# Antibody Fv design against a Bacteroidota acyl carrier protein

A phenylalanine on a helix of this acyl carrier protein from Bacteroidota marks the binding site, offering an aromatic ring on a surface otherwise rich in acidic and polar side chains. The binder is an antibody Fv made of heavy-chain and light-chain variable domains. All structures and binding outcomes described here are computed predictions, and none comes from a laboratory measurement.

Target sequence: MNEEKLIEIVIEILKNAKKQIPANISMNMDLRNDLGLDSFNLAEMTVRIEDITGIDVFEAGVISTLQDAINRLK

Starting design: VH: QVQLVQSGSELKKPGASVRISCKASGYTSTLSFMNWVRQAPGQGLEWMGWINISTGKPTYAQAFTGRFVFSLDTSVNTAYLQINSLEAGDTAVYYCARLDFSSRGALAYWGQGTLVTVSS VL: QSALTQPPSASGSPGQSVTISCTGTSSNIGGDFYVSWYQQHPGSAPKLIIYENSKRPSGVPDRFSGSKSGNTASLTVSGLQAEDEADYYCSSFTDSRRIVFGGGTKLTVL

Predicted starting complex, target first:
Amino acid sequence: MNEEKLIEIVIEILKNAKKQIPANISMNMDLRNDLGLDSFNLAEMTVRIEDITGIDVFEAGVISTLQDAINRLK
Amino acid sequence: QVQLVQSGSELKKPGASVRISCKASGYTSTLSFMNWVRQAPGQGLEWMGWINISTGKPTYAQAFTGRFVFSLDTSVNTAYLQINSLEAGDTAVYYCARLDFSSRGALAYWGQGTLVTVSS
Amino acid sequence: QSALTQPPSASGSPGQSVTISCTGTSSNIGGDFYVSWYQQHPGSAPKLIIYENSKRPSGVPDRFSGSKSGNTASLTVSGLQAEDEADYYCSSFTDSRRIVFGGGTKLTVL
Repeated sequence: MNEEKLIEIVIEILKNAKKQIPANISMNMDLRNDLGLDSFNLAEMTVRIEDITGIDVFEAGVISTLQDAINRLK
Repeated sequence: QVQLVQSGSELKKPGASVRISCKASGYTSTLSFMNWVRQAPGQGLEWMGWINISTGKPTYAQAFTGRFVFSLDTSVNTAYLQINSLEAGDTAVYYCARLDFSSRGALAYWGQGTLVTVSS
Repeated sequence: QSALTQPPSASGSPGQSVTISCTGTSSNIGGDFYVSWYQQHPGSAPKLIIYENSKRPSGVPDRFSGSKSGNTASLTVSGLQAEDEADYYCSSFTDSRRIVFGGGTKLTVL
């Protein structure tokens, strides 16, 4: 799992939720406040990440950014 | 349409174990979780937790982090709830309910329920 | 029981409207989460009647409507009929990735 794939996952979730997609997504954007992901969108994101990696990035607690997610996948 | 068919009622003594099955049929959308919901006689609905259908990883509500075990057998599209060391307070109807992300977290599909009676 | 509070009972006469409230907190209903409503007749499994705060599944009559404002969700049953006599539960996600139910409301049609 790399940054590019994680950004693709977020874009797909936003598209399916019919939400605005920021023109440039950076790894330090806040998942809720900057990317507009609600709690259900975040649950979907963690399932998609777990399907690829076997890791539940929320298991050790709540994360705030895509960078936090990548750090838990190392 | 998705249908969830649960195993039949159980009469057990304290200290025994029980395993409830929930067989799914029909097509579902992606990103699904099988939920377990308890309803004691005359009481409301209580979420017990869920199991991720894709990974088989369970998540338990705090009150259910001990004697309760969720599992899957994907070869027969069946989820299981096992309750160990049964107590009289475990007497309840147990529902499986499927959450699909297309329903935005709603429990759109429910099994018919399985009554477990724990009596000495 | 989580933070979702429903009145334990409600009643109305045939043809009237009844509204059932479901009050939570900023950690569930009040924080951008989706509210669902379930109808349960005696001896039967719960049935989803409202999802995504206000949407109806196929086959649910339009006399069932849902809304949400702040920490409170509402289910309104208009044109009350005898078969609407049932228990009604609200549900929401929480900010700790849990599903919570309200305590339930017994609706009686007089």

Residues are numbered sequentially along each chain, without an antibody numbering scheme. Each step makes an edit to the best design so far, called the reference, and compares the result with it. The starting design is the first reference.

## CDR-H3 and the target helix

Step 1 changes heavy-chain phenylalanine 101 to tyrosine, and predicted affinity decreases. In the reference, this CDR-H3 ring lies against target Phe40, Ala43, Glu44 and Val47, a largely nonpolar stretch of the helix. The variant cannot be placed on the target with confidence, so its contacts are unknown. The added hydroxyl may be too bulky or too polar for this patch. The edit is dropped.

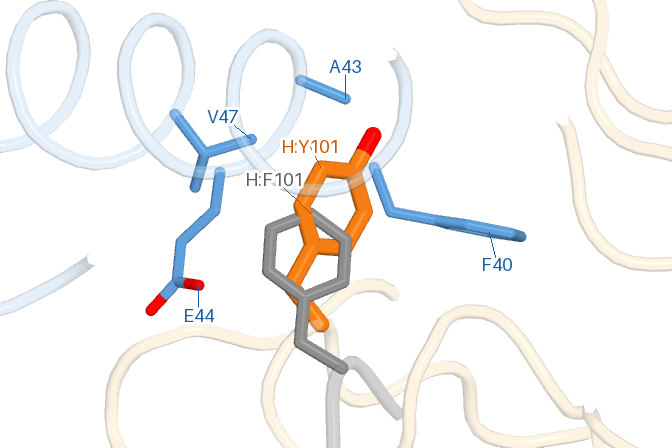
Heavy-chain phenylalanine 101 to tyrosine is shown beside target Phe40, Ala43, Glu44 and Val47, with the old side chain in gray, the new one in orange and target residues in blue. These views use one predicted model apiece and draw its polar contacts as dashes; the discussion ignores those that don't recur across predictions.

In step 2, heavy-chain phenylalanine 101 to leucine leaves predicted affinity about the same. Leucine keeps the packing against target Phe40, Glu44 and Val47, giving up only Ala43. Together with the tyrosine result, this suggests that the position needs a nonpolar side chain that fits, whether aromatic or not. The reference retains phenylalanine.

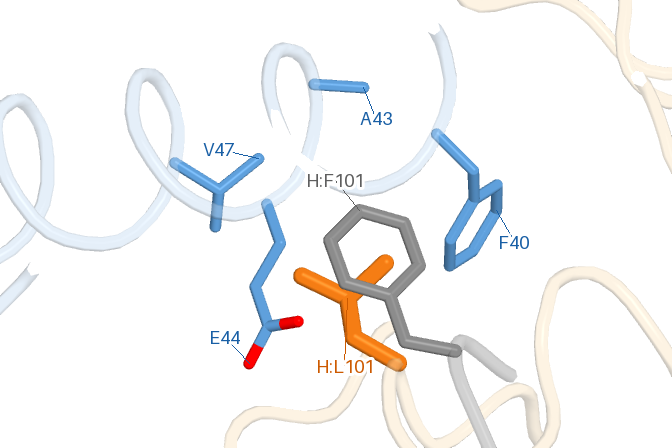
Heavy-chain phenylalanine 101 to leucine is shown with target Phe40, Ala43, Glu44 and Val47.

## CDR-L3 and target Asp56

Step 3, light-chain arginine 97 to glycine, lowers predicted affinity. The arginine reaches from CDR-L3 to form a salt bridge with Asp56 in a target loop, and the variant has no reliable modelled position. Glycine removes the charge and the reach of the side chain while also loosening the backbone, so any of these could be responsible. The edit is set aside.

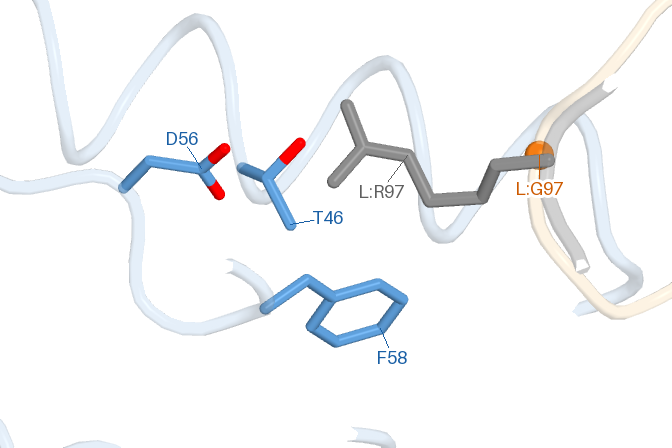
Light-chain arginine 97 to glycine is shown with the variant laid onto the reference pose, near target Thr46, Asp56 and Phe58.

Predicted affinity also decreases in step 4, with light-chain arginine 97 to glutamine. Again the placement of the binder is uncertain. Glutamine is fairly long and can donate hydrogen bonds, but it cannot form a salt bridge with target Asp56. A neutral polar group therefore seems a poor substitute for the charge, and arginine stays.

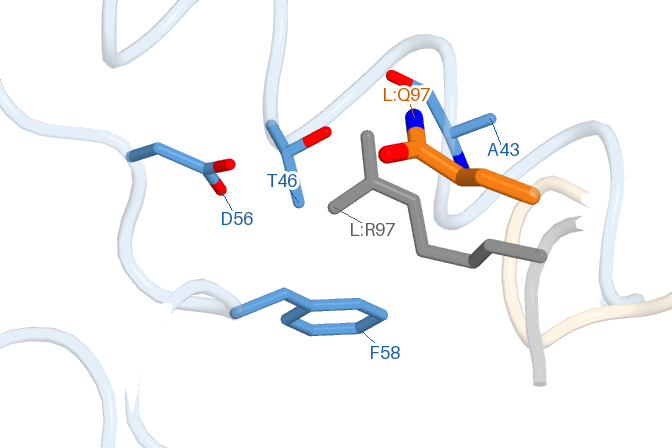
Light-chain arginine 97 to glutamine is shown with the variant laid onto the reference pose, near target Ala43, Thr46, Asp56 and Phe58.

## Loop positions around the site

Step 5 takes heavy-chain arginine 104 to aspartate, and predicted affinity falls. This CDR-H3 arginine only grazes target Asn16, Ala17 and Phe40, and the variant yields no dependable complex, so direct contacts explain little. Reversing a positive charge near an acidic target may introduce repulsion, or it may disturb the loop. The edit is not kept.

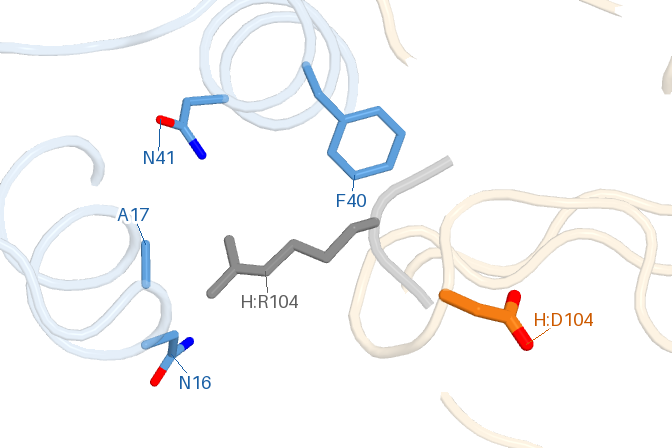
Heavy-chain arginine 104 to aspartate is shown with target Asn16, Ala17, Phe40 and Asn41.

With light-chain aspartate 32 to isoleucine, step 6 gives a decrease in predicted affinity. The CDR-L1 aspartate rests against target Asp38 in the reference, while the variant has no well-defined pose. Although the edit removes an acid from beside another acid, a branched hydrophobic side chain may fit poorly against this polar loop. The reference is unchanged.

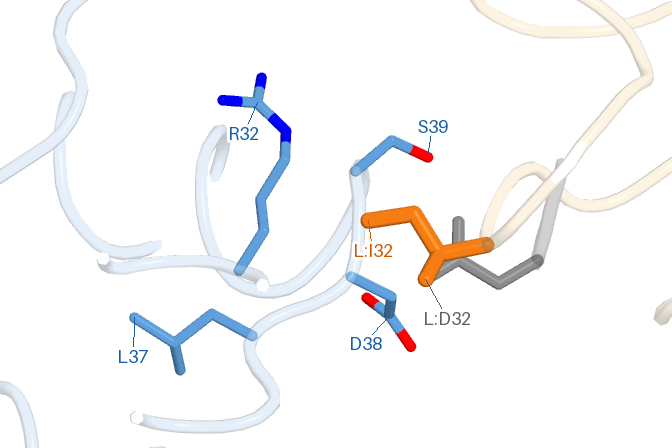
Light-chain aspartate 32 to isoleucine is shown with target Arg32, Leu37, Asp38 and Ser39.

Step 7 converts heavy-chain asparagine 52 to aspartate, which reduces predicted affinity. The CDR-H2 asparagine makes only marginal contact with target Glu50, and the variant's placement is unresolved. Because the two side chains are nearly the same shape, the likely cause is the new negative charge near Glu50, or the loss of the amide's hydrogen-bond donor. Asparagine is retained.

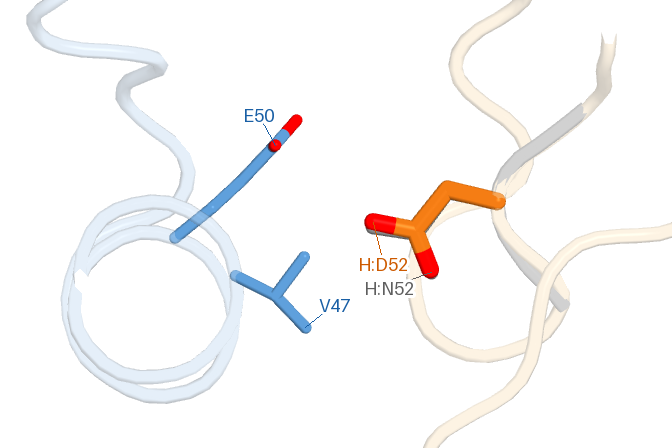
Heavy-chain asparagine 52 to aspartate is shown with the variant laid onto the reference pose, near target Val47 and Glu50.

In step 8, light-chain threonine 94 to leucine makes no appreciable difference to predicted affinity. Neither side chain holds a consistent contact with the target. Elsewhere, heavy-chain Asn52 gains a hydrogen bond to target Asp51, and light-chain Asp95 and Arg97 come to lie against target Ser39 and Ala43, respectively. Heavy-chain Leu31 loses its contact with target Val47. These shifts bring no clear net benefit, and the edit is not carried forward.

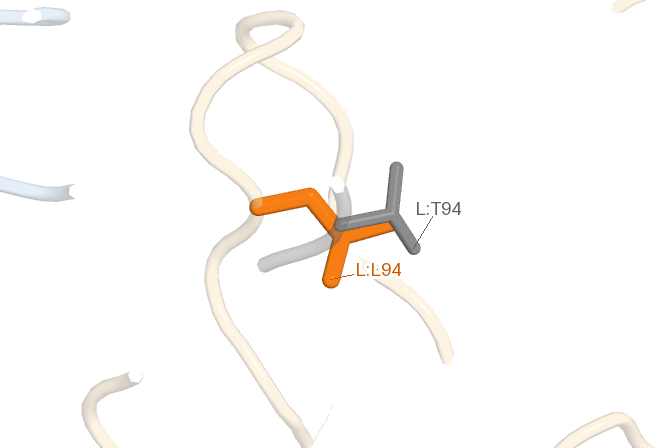
Light-chain threonine 94 to leucine is shown with the reference binder laid onto the new pose, with no target residue close enough to be drawn.

Step 9 changes light-chain aspartate 32 to glycine, and predicted affinity holds roughly steady. The contact with target Asp38 disappears. Light-chain Arg97 picks up target Val47, while heavy-chain Phe101 loses target Ala43. The aspartate thus appears dispensable in this reference, so the decrease with isoleucine probably reflects what that side chain adds. The reference keeps aspartate.

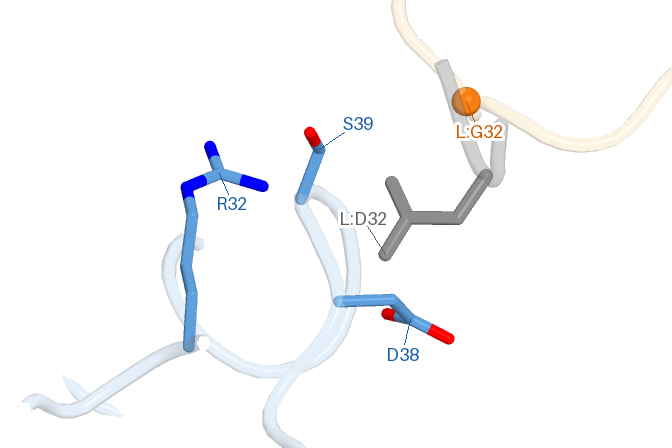
Light-chain aspartate 32 to glycine is shown with target Arg32, Asp38 and Ser39.

## CDR-L1, CDR-L3 and CDR-H3 around target Phe40

In step 10, light-chain tyrosine 34 to arginine increases predicted affinity. The tyrosine hydrogen-bonds to target Asp38 and packs against Phe40. Arginine preserves that packing and replaces the hydrogen bond with a salt bridge, plausibly because its long side chain can lie along a ring while presenting a charge to an acid. Heavy-chain Asn52 also gains a hydrogen bond to target Asp51, although the same bond forms in step 8 without an overall gain. This variant becomes the reference.

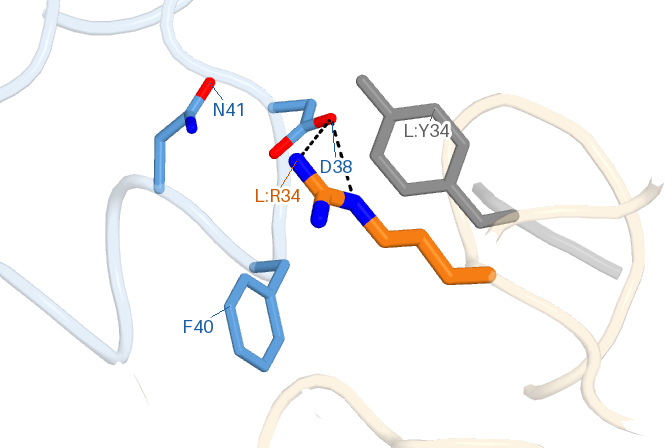
Light-chain tyrosine 34 to arginine is shown with target Asp38, Phe40 and Asn41.

Step 11 changes light-chain arginine 97 to glutamate, and predicted affinity decreases. In the updated reference, the arginine packs against target Ala43, hydrogen-bonds to Thr46 and forms salt bridges with Glu50 and Asp56. Glutamate maintains none of these, and a new backbone hydrogen bond between light-chain Phe93 and target Ser39 does not compensate. The glycine, glutamine and glutamate results all point to a need for a long, positive side chain here. The edit is dropped.

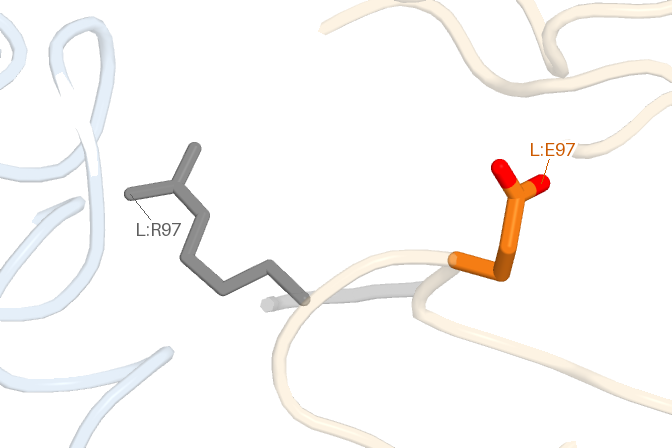
Light-chain arginine 97 to glutamate is shown with the reference binder laid onto the new pose, with no target residue close enough to be drawn.

Light-chain phenylalanine 93 to tyrosine, in step 12, brings predicted affinity down. The CDR-L3 phenylalanine sits against target Phe40 and Ala43, whereas tyrosine keeps only Phe40. Its hydroxyl finds no hydrogen-bond partner on the target and may displace the ring from the small, nonpolar alanine. Phenylalanine remains in place.

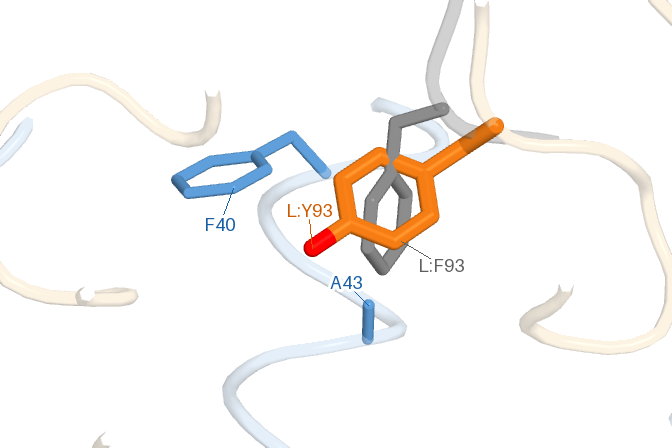
Light-chain phenylalanine 93 to tyrosine is shown with target Phe40 and Ala43.

Step 13 changes heavy-chain leucine 99 to phenylalanine, and predicted affinity increases. Leucine has no stable contact with the target, while the larger ring just reaches target Phe40 and may help enclose it. Light-chain Arg97 also gains contact with target Val47. Against this, light-chain Arg34 loses its salt bridge to target Asp38, and light-chain Asp32 now lies close to that same acid, so the contacts only partly explain the gain. The new reference carries light-chain Arg34 and heavy-chain Phe99.

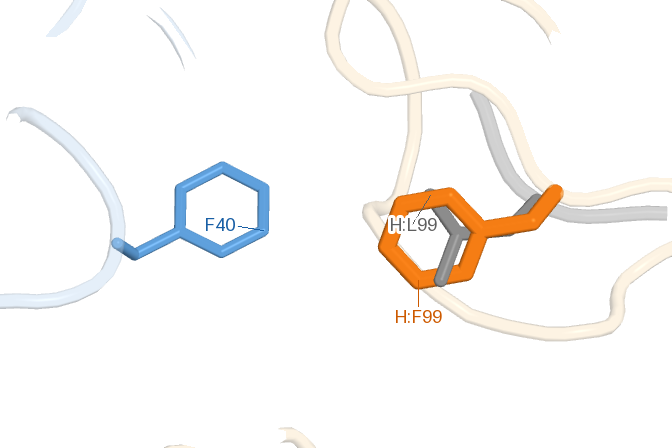
Heavy-chain leucine 99 to phenylalanine is shown with target Phe40.

## CDR-L1 and target Ser39

In step 14, light-chain aspartate 32 to leucine decreases predicted affinity sharply. In this reference, the aspartate forms a salt bridge with target Arg32, packs against Asp38 and Ser39, and hydrogen-bonds to both the side chain and backbone of Ser39. Leucine is left with packing against Asp38 and a backbone-to-backbone hydrogen bond with Ser39. Removing the like-charge pairing and restoring the salt bridge from light-chain Arg34 to target Asp38 do not offset the loss.

The polar network probably accounts for much of the effect. Its absence from the starting design would explain why glycine is tolerated in step 9, while both bulky hydrophobic replacements seem ill suited to the spot. The edit is discarded.

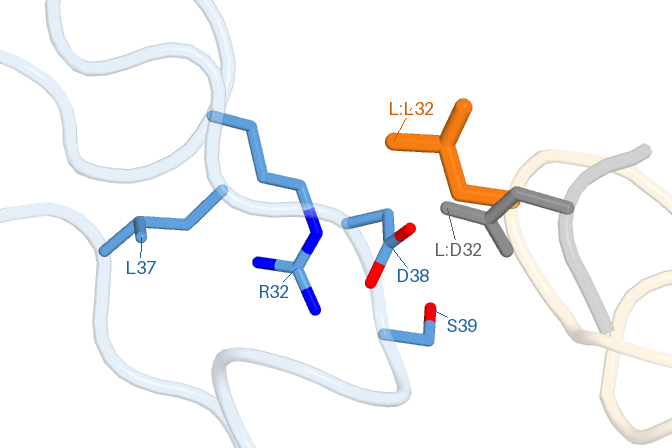
Light-chain aspartate 32 to leucine is shown with target Arg32, Leu37, Asp38 and Ser39.

Predicted affinity rises in step 15, with light-chain phenylalanine 33 to leucine. The ring packs against target Ser39, which the smaller leucine only brushes. Light-chain Asp32 is no longer in close like-charge contact with target Asp38, and light-chain Arg97 gains packing against target Phe58 while giving up Val47 and the salt bridge to Glu50. The benefit may be indirect, with reduced bulk letting the light chain settle differently, but the contacts do not establish this. The edit is kept.

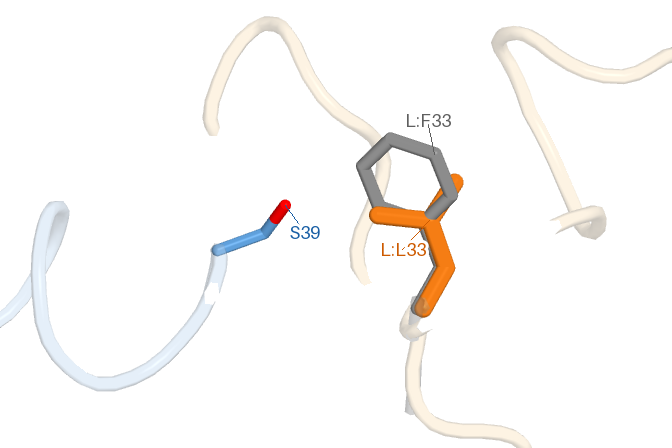
Light-chain phenylalanine 33 to leucine is shown with target Ser39.

## The whole interface

The best design overall combines light-chain tyrosine 34 to arginine, heavy-chain leucine 99 to phenylalanine and light-chain phenylalanine 33 to leucine. Its predicted affinity is far higher than that of the starting design, and its interface is modelled with confidence.

Final design: VH: QVQLVQSGSELKKPGASVRISCKASGYTSTLSFMNWVRQAPGQGLEWMGWINISTGKPTYAQAFTGRFVFSLDTSVNTAYLQINSLEAGDTAVYYCARFDFSSRGALAYWGQGTLVTVSS VL: QSALTQPPSASGSPGQSVTISCTGTSSNIGGDLRVSWYQQHPGSAPKLIIYENSKRPSGVPDRFSGSKSGNTASLTVSGLQAEDEADYYCSSFTDSRRIVFGGGTKLTVL

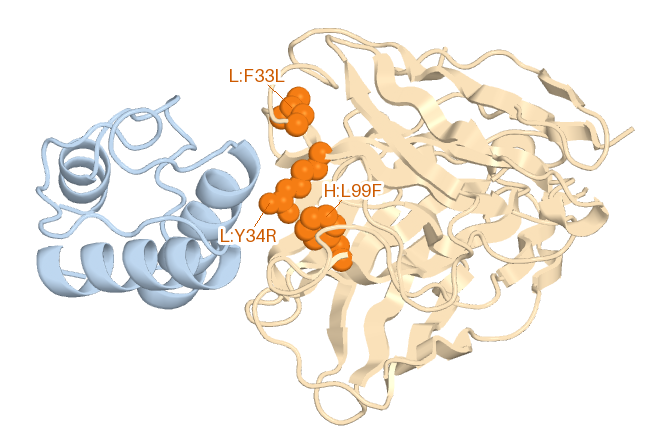
The whole final complex is shown with the target in pale blue, the binder in pale orange and the side chains that differ from the start as orange spheres.

The predictions favor a binder that surrounds target Phe40 and covers the neighboring Ala43 and Val47 with nonpolar side chains. Heavy-chain Phe99 and Phe101 and light-chain Phe93 all pack against Phe40, with leucine an acceptable alternative at heavy-chain 101. Light-chain Arg34 also lies against that ring, although its salt bridge to target Asp38 does not persist. Further along the helix, heavy-chain Phe33 covers target Val47 and heavy-chain Leu31 meets target Glu44 and Arg48, though neither position is tested.

Around this core, the predictions favor matched charges and hydrogen bonds. Light-chain 97 calls for arginine, which pairs with target Asp56, bonds to Thr46 and packs against Ala43 and Phe58. Light-chain 32 suits aspartate when it can reach target Arg32 and Ser39, and leucine is preferred to phenylalanine at light-chain 33. A neutral amide at heavy-chain 52 bonds to target Asp51, while the unedited heavy-chain Lys57 pairs with target Glu50.

The predictions disfavor tyrosine at heavy-chain 101 or light-chain 93, bulky hydrophobic residues at light-chain 32, loss of the positive charge at light-chain 97, and new acidic side chains at heavy-chain 52 or 104.